Side-chain replacements in a minibinder against a staphylococcal amidophosphoribosyltransferase

The target was a Staphylococcus protein annotated as an amidophosphoribosyltransferase, and the sequence used may represent a single domain of it.

Target sequence: MTKCIQCHENIFESLNAQNFYKKPSPWCAHCIEQWKVVGMTMYQRCPRCLKLLDINEEKCRDCLFLSMHYVLMNRLHCQFQYKGIMKSTIHKYKFMKDVALCKILAEQIELPKVNYDYIVPIPSPIERDKARTFNPVTTVLDYKQIQYETLLSTQLRPRQYTMGKQMRLQVDHPFEITSSIDLENKFILLVDDIYTTGITVHKAAKSLFVRKIRKFDVFTFAR

The site had two main parts. A helical face of the target presented R61, D62, L64, F65, L66, M68 and H69, with T197 and I199 nearby, while a stretch of strand and loop presented Y161, M163, G164, K165, M167 and L169. The starting binder was a minibinder of 63 residues with three helices.

Starting sequence: SFLDNFDDEEEAFIFNFFLEVFAEPLAQIDDEGEIESLYDLFHAFYKGGDEAAFEELKRRVTQ

Modelled complex:
């Protein structure tokens, strides 16, 4: 009577010489394969942000544009591409408010084995967390029993407008540091759910660099 | 929304990236035609690798 924690179909796995001493997987074979398919590939990607580079792109154009305005992250740690089973899982978790999917995400991801001074989640505006009834990032960290610092806050950003006469109203509020903790010369891990352009994490880091952090890495569930 | 008007998800992504990267200088520009010409330069480099467009974009956003 074992059901896959992902798809809820029955799991039919016979004991044999290769698996009798192993803990049974909570995923069916199909879902295991679906998670493998979305694993991060290493070929032809930016070594900093893992963007798949175009054939004629010698330097990552995303990082190049970010460097015009920000001190860049040292590197992104991300095990999964934002597609397939990962995309559908994050969508259900965040937007269909299926909090039970926290366990699935937590079991799939592993934070880098690097000695950071602080692990700092990227906040959501409080209004969005209230509407969702949970914070997607800290809920996963709590499940994994990872100690982190809530050093940052932000406000609900203005909605995007159509191109043209209303474009200039698309102004994000900066991140604010909400703690007096000593950040000077510290190595920070910023944690967020999805890395897309890198703007959010670099804006957050900008506030931390005002407090003289040494450098930062980023970890996300998907890229 | 603006993203709902695109037939191409990639083009919507590129435009959104432009808006986010250049939010501060764009807030100082009143002329929509100037904003559109900056986007044309951004797009020419981001998608096409036009390095002259990139240098011109840098020049215009730092004055």
């Amino acid at each position: 009577m074992t059901k896959c924690i992902q798809c809820h179909e029955n799991i039919f796995e016979s004991l044999n010489a290769q698996n009798f001493y192993k803990k049974p997987s909570p995923w069916c074979a199909h879902c295991i394969e679906q998670w493998k398919v979305v694993g991060m590939t290493m070929y032809q990607r930016c070594p900093r942000c893992l963007k798949l580079l175009d054939i004629n792109e010698e330097k990552c154009r995303d990082c190049l544009f970010l460097s015009m305005h920000y001190v860049l992250m040292n590197r992104l740690h991300c095990q999964f591409q934002y597609k397939g089973i990962m995309k559908s899982t994050i969508h259900k978790y965040k937007f269909m408010k299926d909090v039970a999917l926290c366990k699935i995400l937590a079991e799939q991801i592993e934070l880098p084995k690097v000695n950071y001074d602080y692990i700092v989640p990227i906040p959501s505006p409080i209004e969005r967390d209230k509407a969702r009834t949970f914070n997607p990032v800290t809920t996963v960290l709590d499940y994994k029993q990872i100690q982190y610092e809530t050093l940052l806050s932000t406000q609900l950003r203005p909605r995007q407008y159509t191109m043209g006469k209303q474009m200039r109203l698309q102004v994000d509020h900066p991140f604010e540091i909400t703690s007096s903790i000593d950040l000077e010369n510290k190595f920070i891990l910023l944690v967020d759910d999805i890395y897309t352009t890198g703007i959010t994490v670099h804006k957050a880091a900008k506030s931390l660099f005002v407090r003289k952090i040494r450098k930062f890495d980023v970890f996300t569930f998907a890229r | 929304s603006f993203l709902d008007n695109f037939d191409d998800e990639e083009e919507a992504f590129i435009f959104n990236f432009f808006l986010e990267v250049f939010a501060e200088p764009l807030a100082q520009i009143d002329d929509e035609g100037e904003i559109e010409s900056l986007y044309d330069l951004f797009h020419a480099f981001y998608k096409g690798g036009d390095e002259a467009a990139f240098e011109e974009l840098k020049r215009r956003v730092t004055q």

None of these binders was made or assayed, and all structures and binding effects are computed predictions. Each variant was built on, and compared with, the best design up to that point, termed the incumbent.

(1) Replacement of L with F at position 3 was predicted to give binding on par with the incumbent. In this binder loop, leucine had no stable contact with the target, and phenylalanine only grazed target Y161. The ring apparently buried too little surface to matter, and it was not retained.

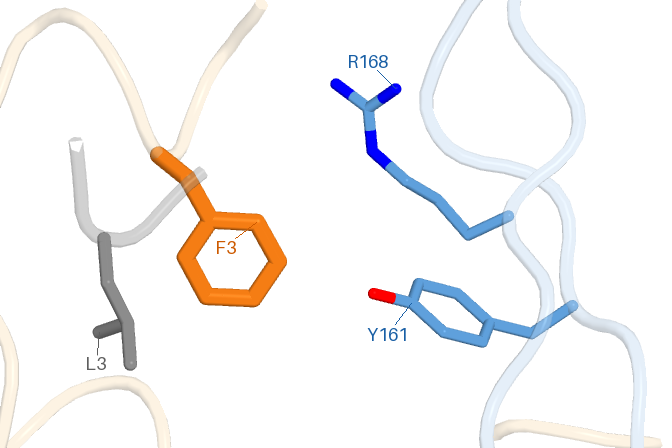
L to F at position 3 near target Y161 and R168, with the old binder overlaid on the new pose (old side chain gray, new side chain orange, target residues blue). Throughout, dashed lines are the polar contacts of just the one model drawn; the discussion ignores those that don't recur across predictions.

(2) The variant with D to N at position 30 was modelled as about as good a binder as the incumbent. Neither loop residue engaged the target consistently. The pose shifted and binder Y46 ceased to pack against target R61, but removing the charge had no evident net effect. Aspartate stayed.

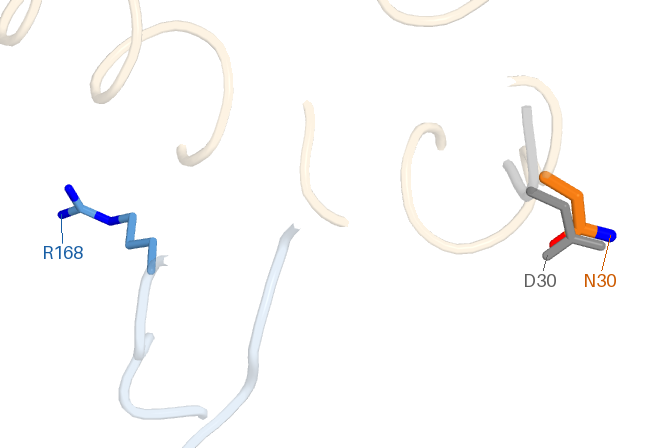
D to N at position 30, with target R168.

(3) With F to L at position 15, the binder was expected to hold the target much as before. In the first helix, phenylalanine had rested against target M163 and M167, whereas leucine reached only M167. A smaller hydrophobic side chain thus seemed sufficient, although it did not displace the incumbent.

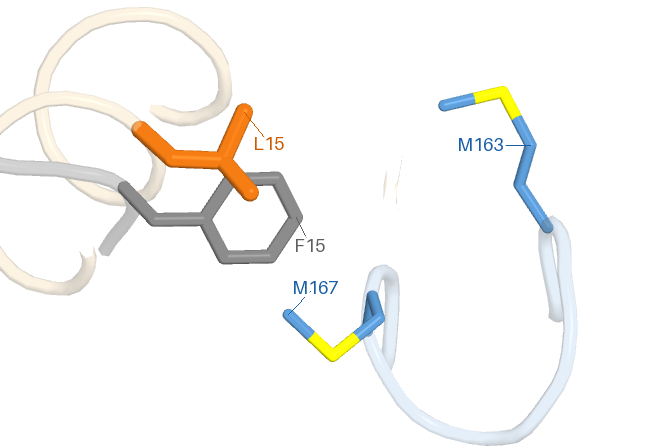
F to L at position 15, beside target M163 and M167.

(4) A variant combining S to N at position 1, L to F at position 3 and F to E at position 13 was predicted to bind more weakly than the incumbent. The two loop positions lacked stable target contacts before and after. In the first helix, binder F13 had lain against target T197, a contact that glutamate did not maintain. The pose moved, and binder E20 exchanged its hydrogen bond to target T197 for a salt bridge with target K203. Loss of the ring was a plausible cause but was not isolated, and all three replacements were discarded.

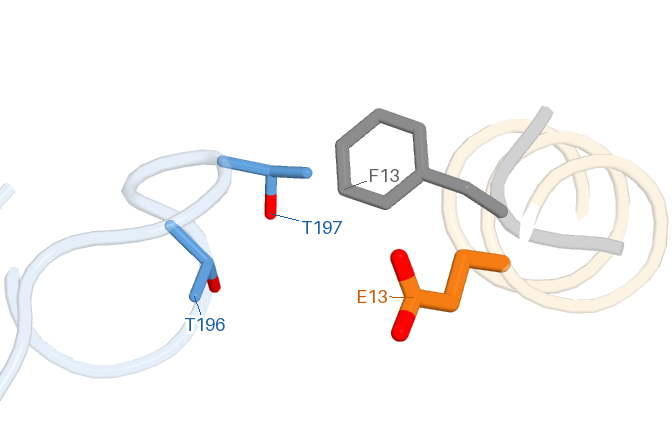
F to E at position 13, with target T196 and T197.

(5) The variant with F to E at position 45 was computed to be a far worse binder and was rejected. From the second helix, phenylalanine had packed against target R61, L64 and F65. The variant could not be placed reliably on the target, so its contacts were unknown. Putting a carboxylate against this largely nonpolar patch was presumably costly.

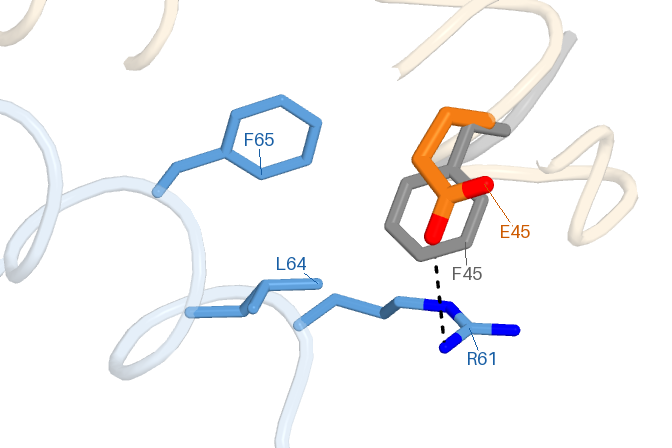
F to E at position 45, with target R61, L64 and F65.

(6) After replacement of D with E at position 7, the binder was predicted to hold the target more tightly. This loop residue kept its charge and gained a methylene group, but neither form made a lasting contact with the target, so the contacts did not explain the gain. The variant became the incumbent.

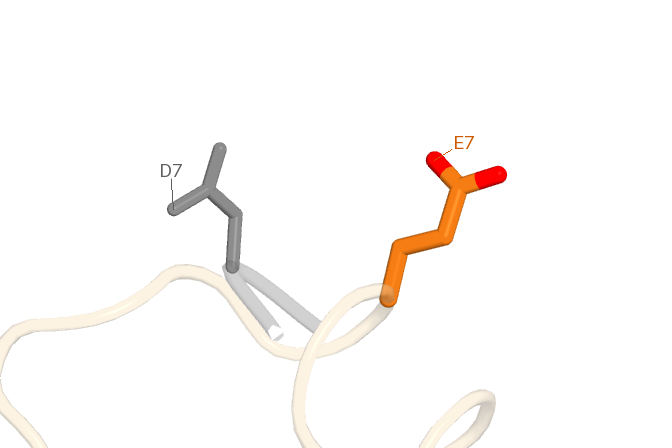
D to E at position 7, with the old binder overlaid on the new pose and no target residue near enough to draw.

(7) Replacement of E with T at position 20 was expected to give far weaker binding. Glutamate, in the first helix, had formed a hydrogen bond to target T197 and leaned on target I199. Threonine kept only the I199 contact, and the pose shifted. Its short, β-branched side chain may have lacked the necessary reach and suited the helix less well. Glutamate was kept.

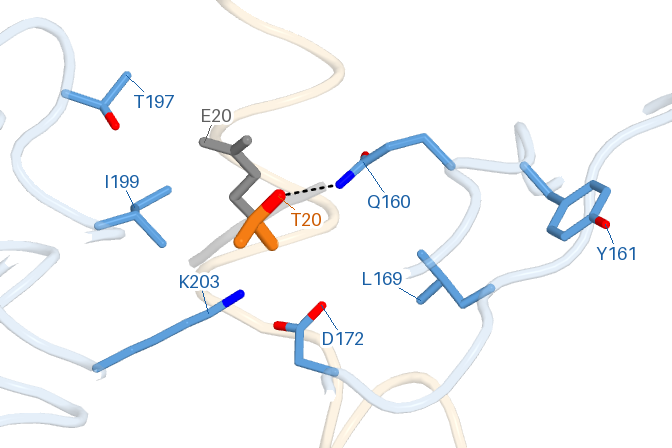
E to T at position 20, among target residues including T197, I199 and K203.

(8) The variant with F to Y at position 45 was modelled as a worse binder and was set aside. Tyrosine preserved the packing against target R61, L64 and F65 and added a hydrogen bond to R61 involving the backbone, so no lost contact explained the decline. Together with the larger penalty for glutamate, this suggested that the patch disfavored polar groups, perhaps because of the cost of removing their bound water.

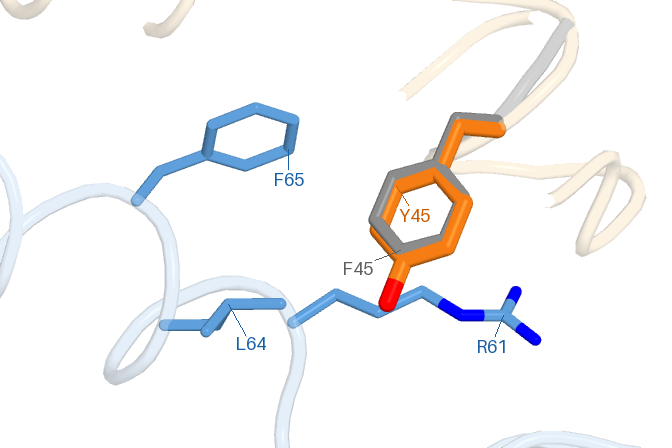
F to Y at position 45, with target R61, L64 and F65.

(9) With F to I at position 54, the binder was predicted to hold the target far more loosely. The ring, projecting from the third helix, had covered target L64, F65 and M68. No dependable pose emerged for the isoleucine variant, which was dropped. Since both residues are hydrophobic, the size and flat shape of phenylalanine probably mattered.

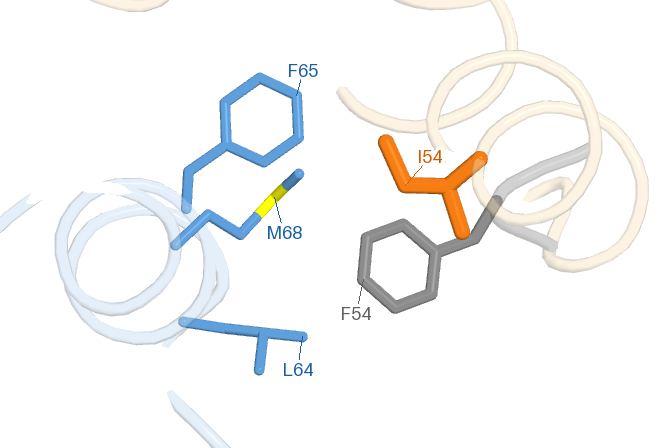
F to I at position 54, with target L64, F65 and M68.

(10) Replacement of V with L at position 21 was predicted to give far stronger binding. Valine, in the first helix, had touched target F65 and made a backbone hydrogen bond to target H69. Leucine kept both interactions and extended to target L66 and I199, probably filling hydrophobic space that valine left open. Binder F17 also traded its contact with target F65 for one with I199. The hydrogen bond from binder E20 to target T197 disappeared, suggesting that its loss alone had not explained the threonine result. This variant became the incumbent.

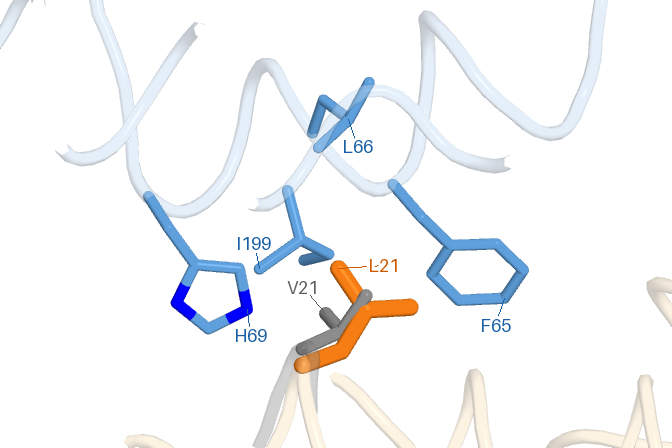
V to L at position 21, with target F65, L66, H69 and I199.

(11) The variant with E to F at position 32 was computed to be a worse binder. In the incumbent, this glutamate of the second helix lay against target M163, and phenylalanine touched both M163 and G164. The contacts did not account for the decline, although the ring may have remained unfavorably exposed to solvent. Glutamate stayed.

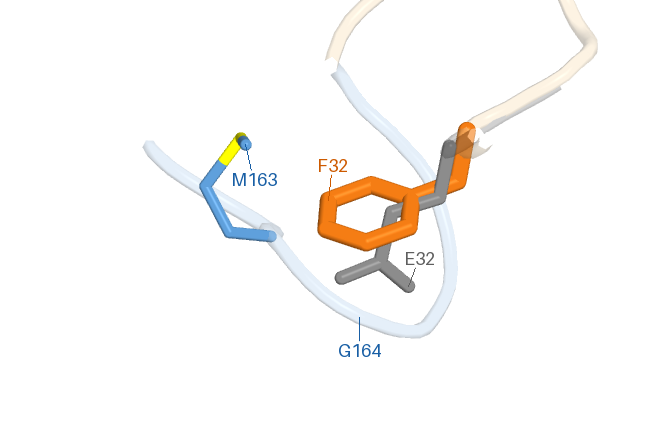
E to F at position 32, beside target M163 and G164.

(12) After replacement of D with T at position 30, the binder was expected to bind about as before. Neither residue held a persistent target contact. Like asparagine earlier, threonine pointed to a loop position tolerant of small polar side chains, and the incumbent was unchanged.

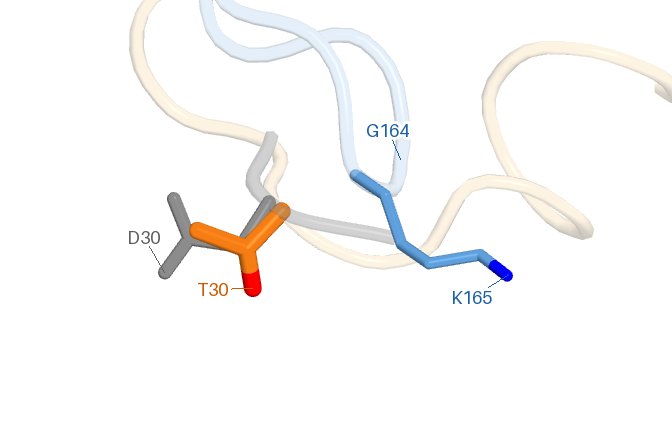
D to T at position 30, with target G164 and K165.

(13) Replacement of L with V at position 57 was predicted to weaken binding greatly and was not retained. Leucine had reached from the third helix to target F65, whereas valine made no stable contact. Binder F22 also lost its packing against target M68. The shorter side chain may therefore have loosened the surrounding hydrophobic cluster.

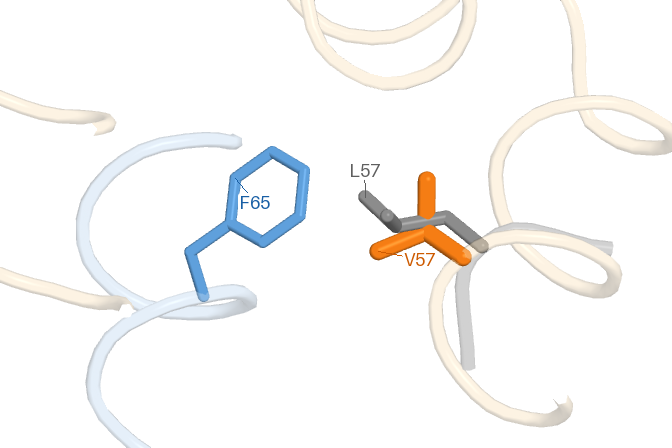
L to V at position 57, with target F65.

(14) The variant with K to Y at position 58 was modelled as a far worse binder. Both residues packed against target M68 from the third helix, but the pose shifted, with binder F15 gaining contact with target M167 and binder L21 with target H69. These additions did not explain the decline. Possibly the rigid ring fitted less readily than the flexible lysine, which was kept.

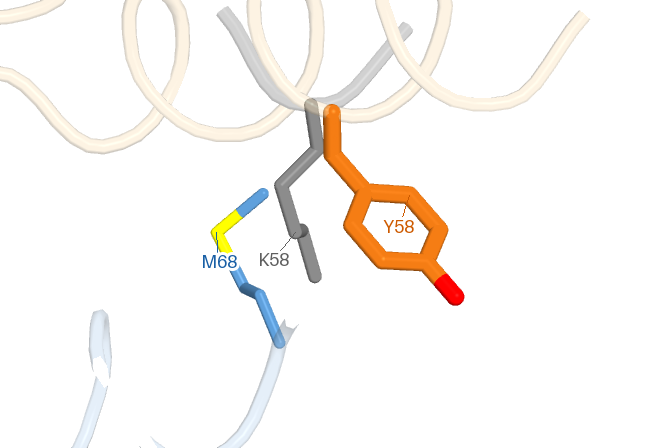
K to Y at position 58, beside target M68.

(15) With L to F at position 3, F to N at position 22 and D to R at position 40, the binder was predicted to hold the target more tightly. Loop position 3 by now touched target M167 with either side chain, and position 40, in the second helix, had no stable target contact in either form. In the first helix, binder F22 had packed against target F65, M68 and H69, whereas asparagine formed a hydrogen bond to H69.

Elsewhere, binder F15 gained packing against target M167, and binder F17 against target F65. Binder L21 exchanged its backbone hydrogen bond to target H69 for packing, and binder Y46 stopped packing against target R61. The pairing of an amide with histidine may have helped, but no single replacement could be credited. All three passed into the incumbent.

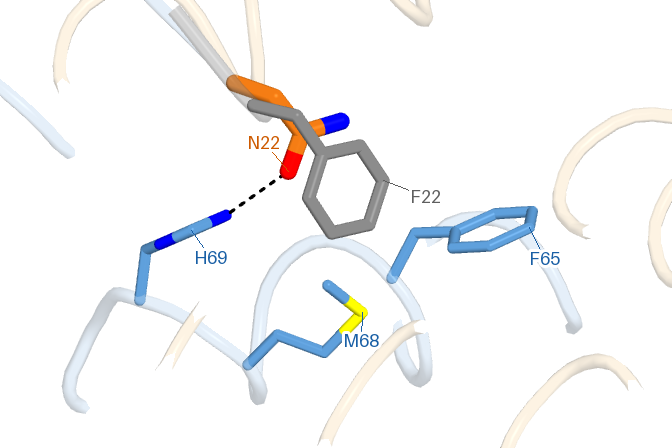
F to N at position 22, with target F65, M68 and H69.

(16) Replacement of L with D at position 26 was expected to give far weaker binding and was rejected. Leucine, in the first helix, had rested on target M163, while aspartate found no steady partner. In the shifted pose, binder Y46 regained packing against target R61, but binder F15, N22 and A23 lost their interactions with target M167, H69 and L169, respectively. A short, charged side chain probably could not substitute for a hydrophobic anchor against methionine.

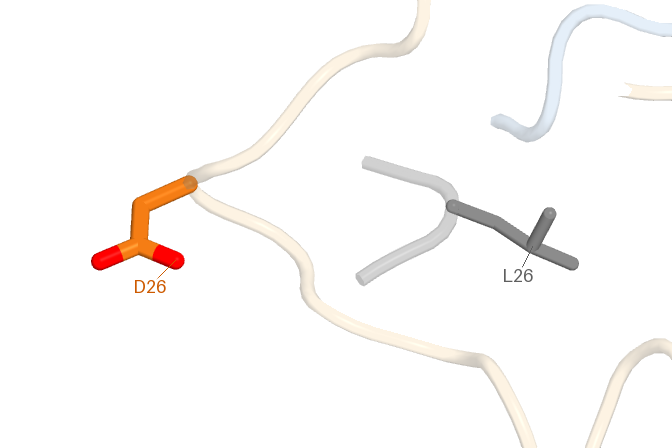
L to D at position 26, with the old binder overlaid on the new pose and no target residue near enough to draw.

The best design overall was variant 15, which was predicted to bind far better than the starting binder and had a confidently modelled interface. It carried L to F at position 3, D to E at position 7, V to L at position 21, F to N at position 22 and D to R at position 40.

Final sequence: SFFDNFEDEEEAFIFNFFLELNAEPLAQIDDEGEIESLYRLFHAFYKGGDEAAFEELKRRVTQ

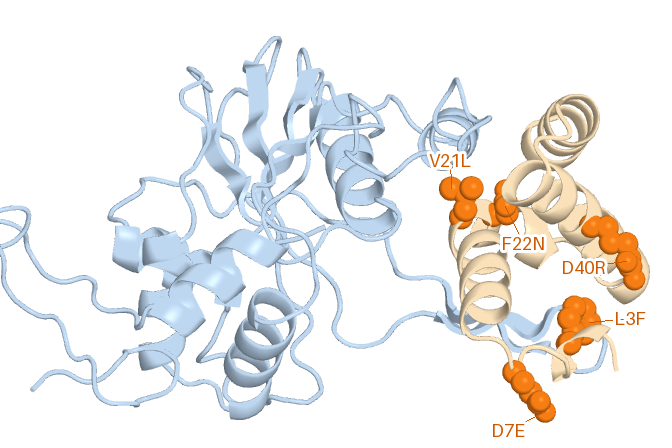
The whole final complex, with the target pale blue, the binder pale orange and the side chains that differ from the start shown as orange spheres.

Taken together, the predictions favored close hydrophobic coverage of target F65 and its neighbors. On the binder, this meant phenylalanine at positions 45 and 54 and leucine rather than valine at positions 21 and 57, with F17, F42 and Y46 completing the cluster. Against target M163 and M167, they favored leucine at binder position 26 and accepted either phenylalanine or leucine at position 15. Long, flexible side chains were preferred at binder positions 20 and 58, where glutamate and lysine met target I199 and M68. Support for binder F13 against target T197, and for binder N22 against target H69, came only from combined replacements, and the preference for binder E7 remained unexplained.

The predictions disfavored acidic residues at binder positions 26 and 45, an added hydroxyl at 45, smaller β-branched residues at 20, 54 and 57, and the aromatic rings tried at 32 and 58. Additional contacts alone did not ensure stronger predicted binding, and the largest gain came from a modest extension of a side chain already seated on the hydrophobic face.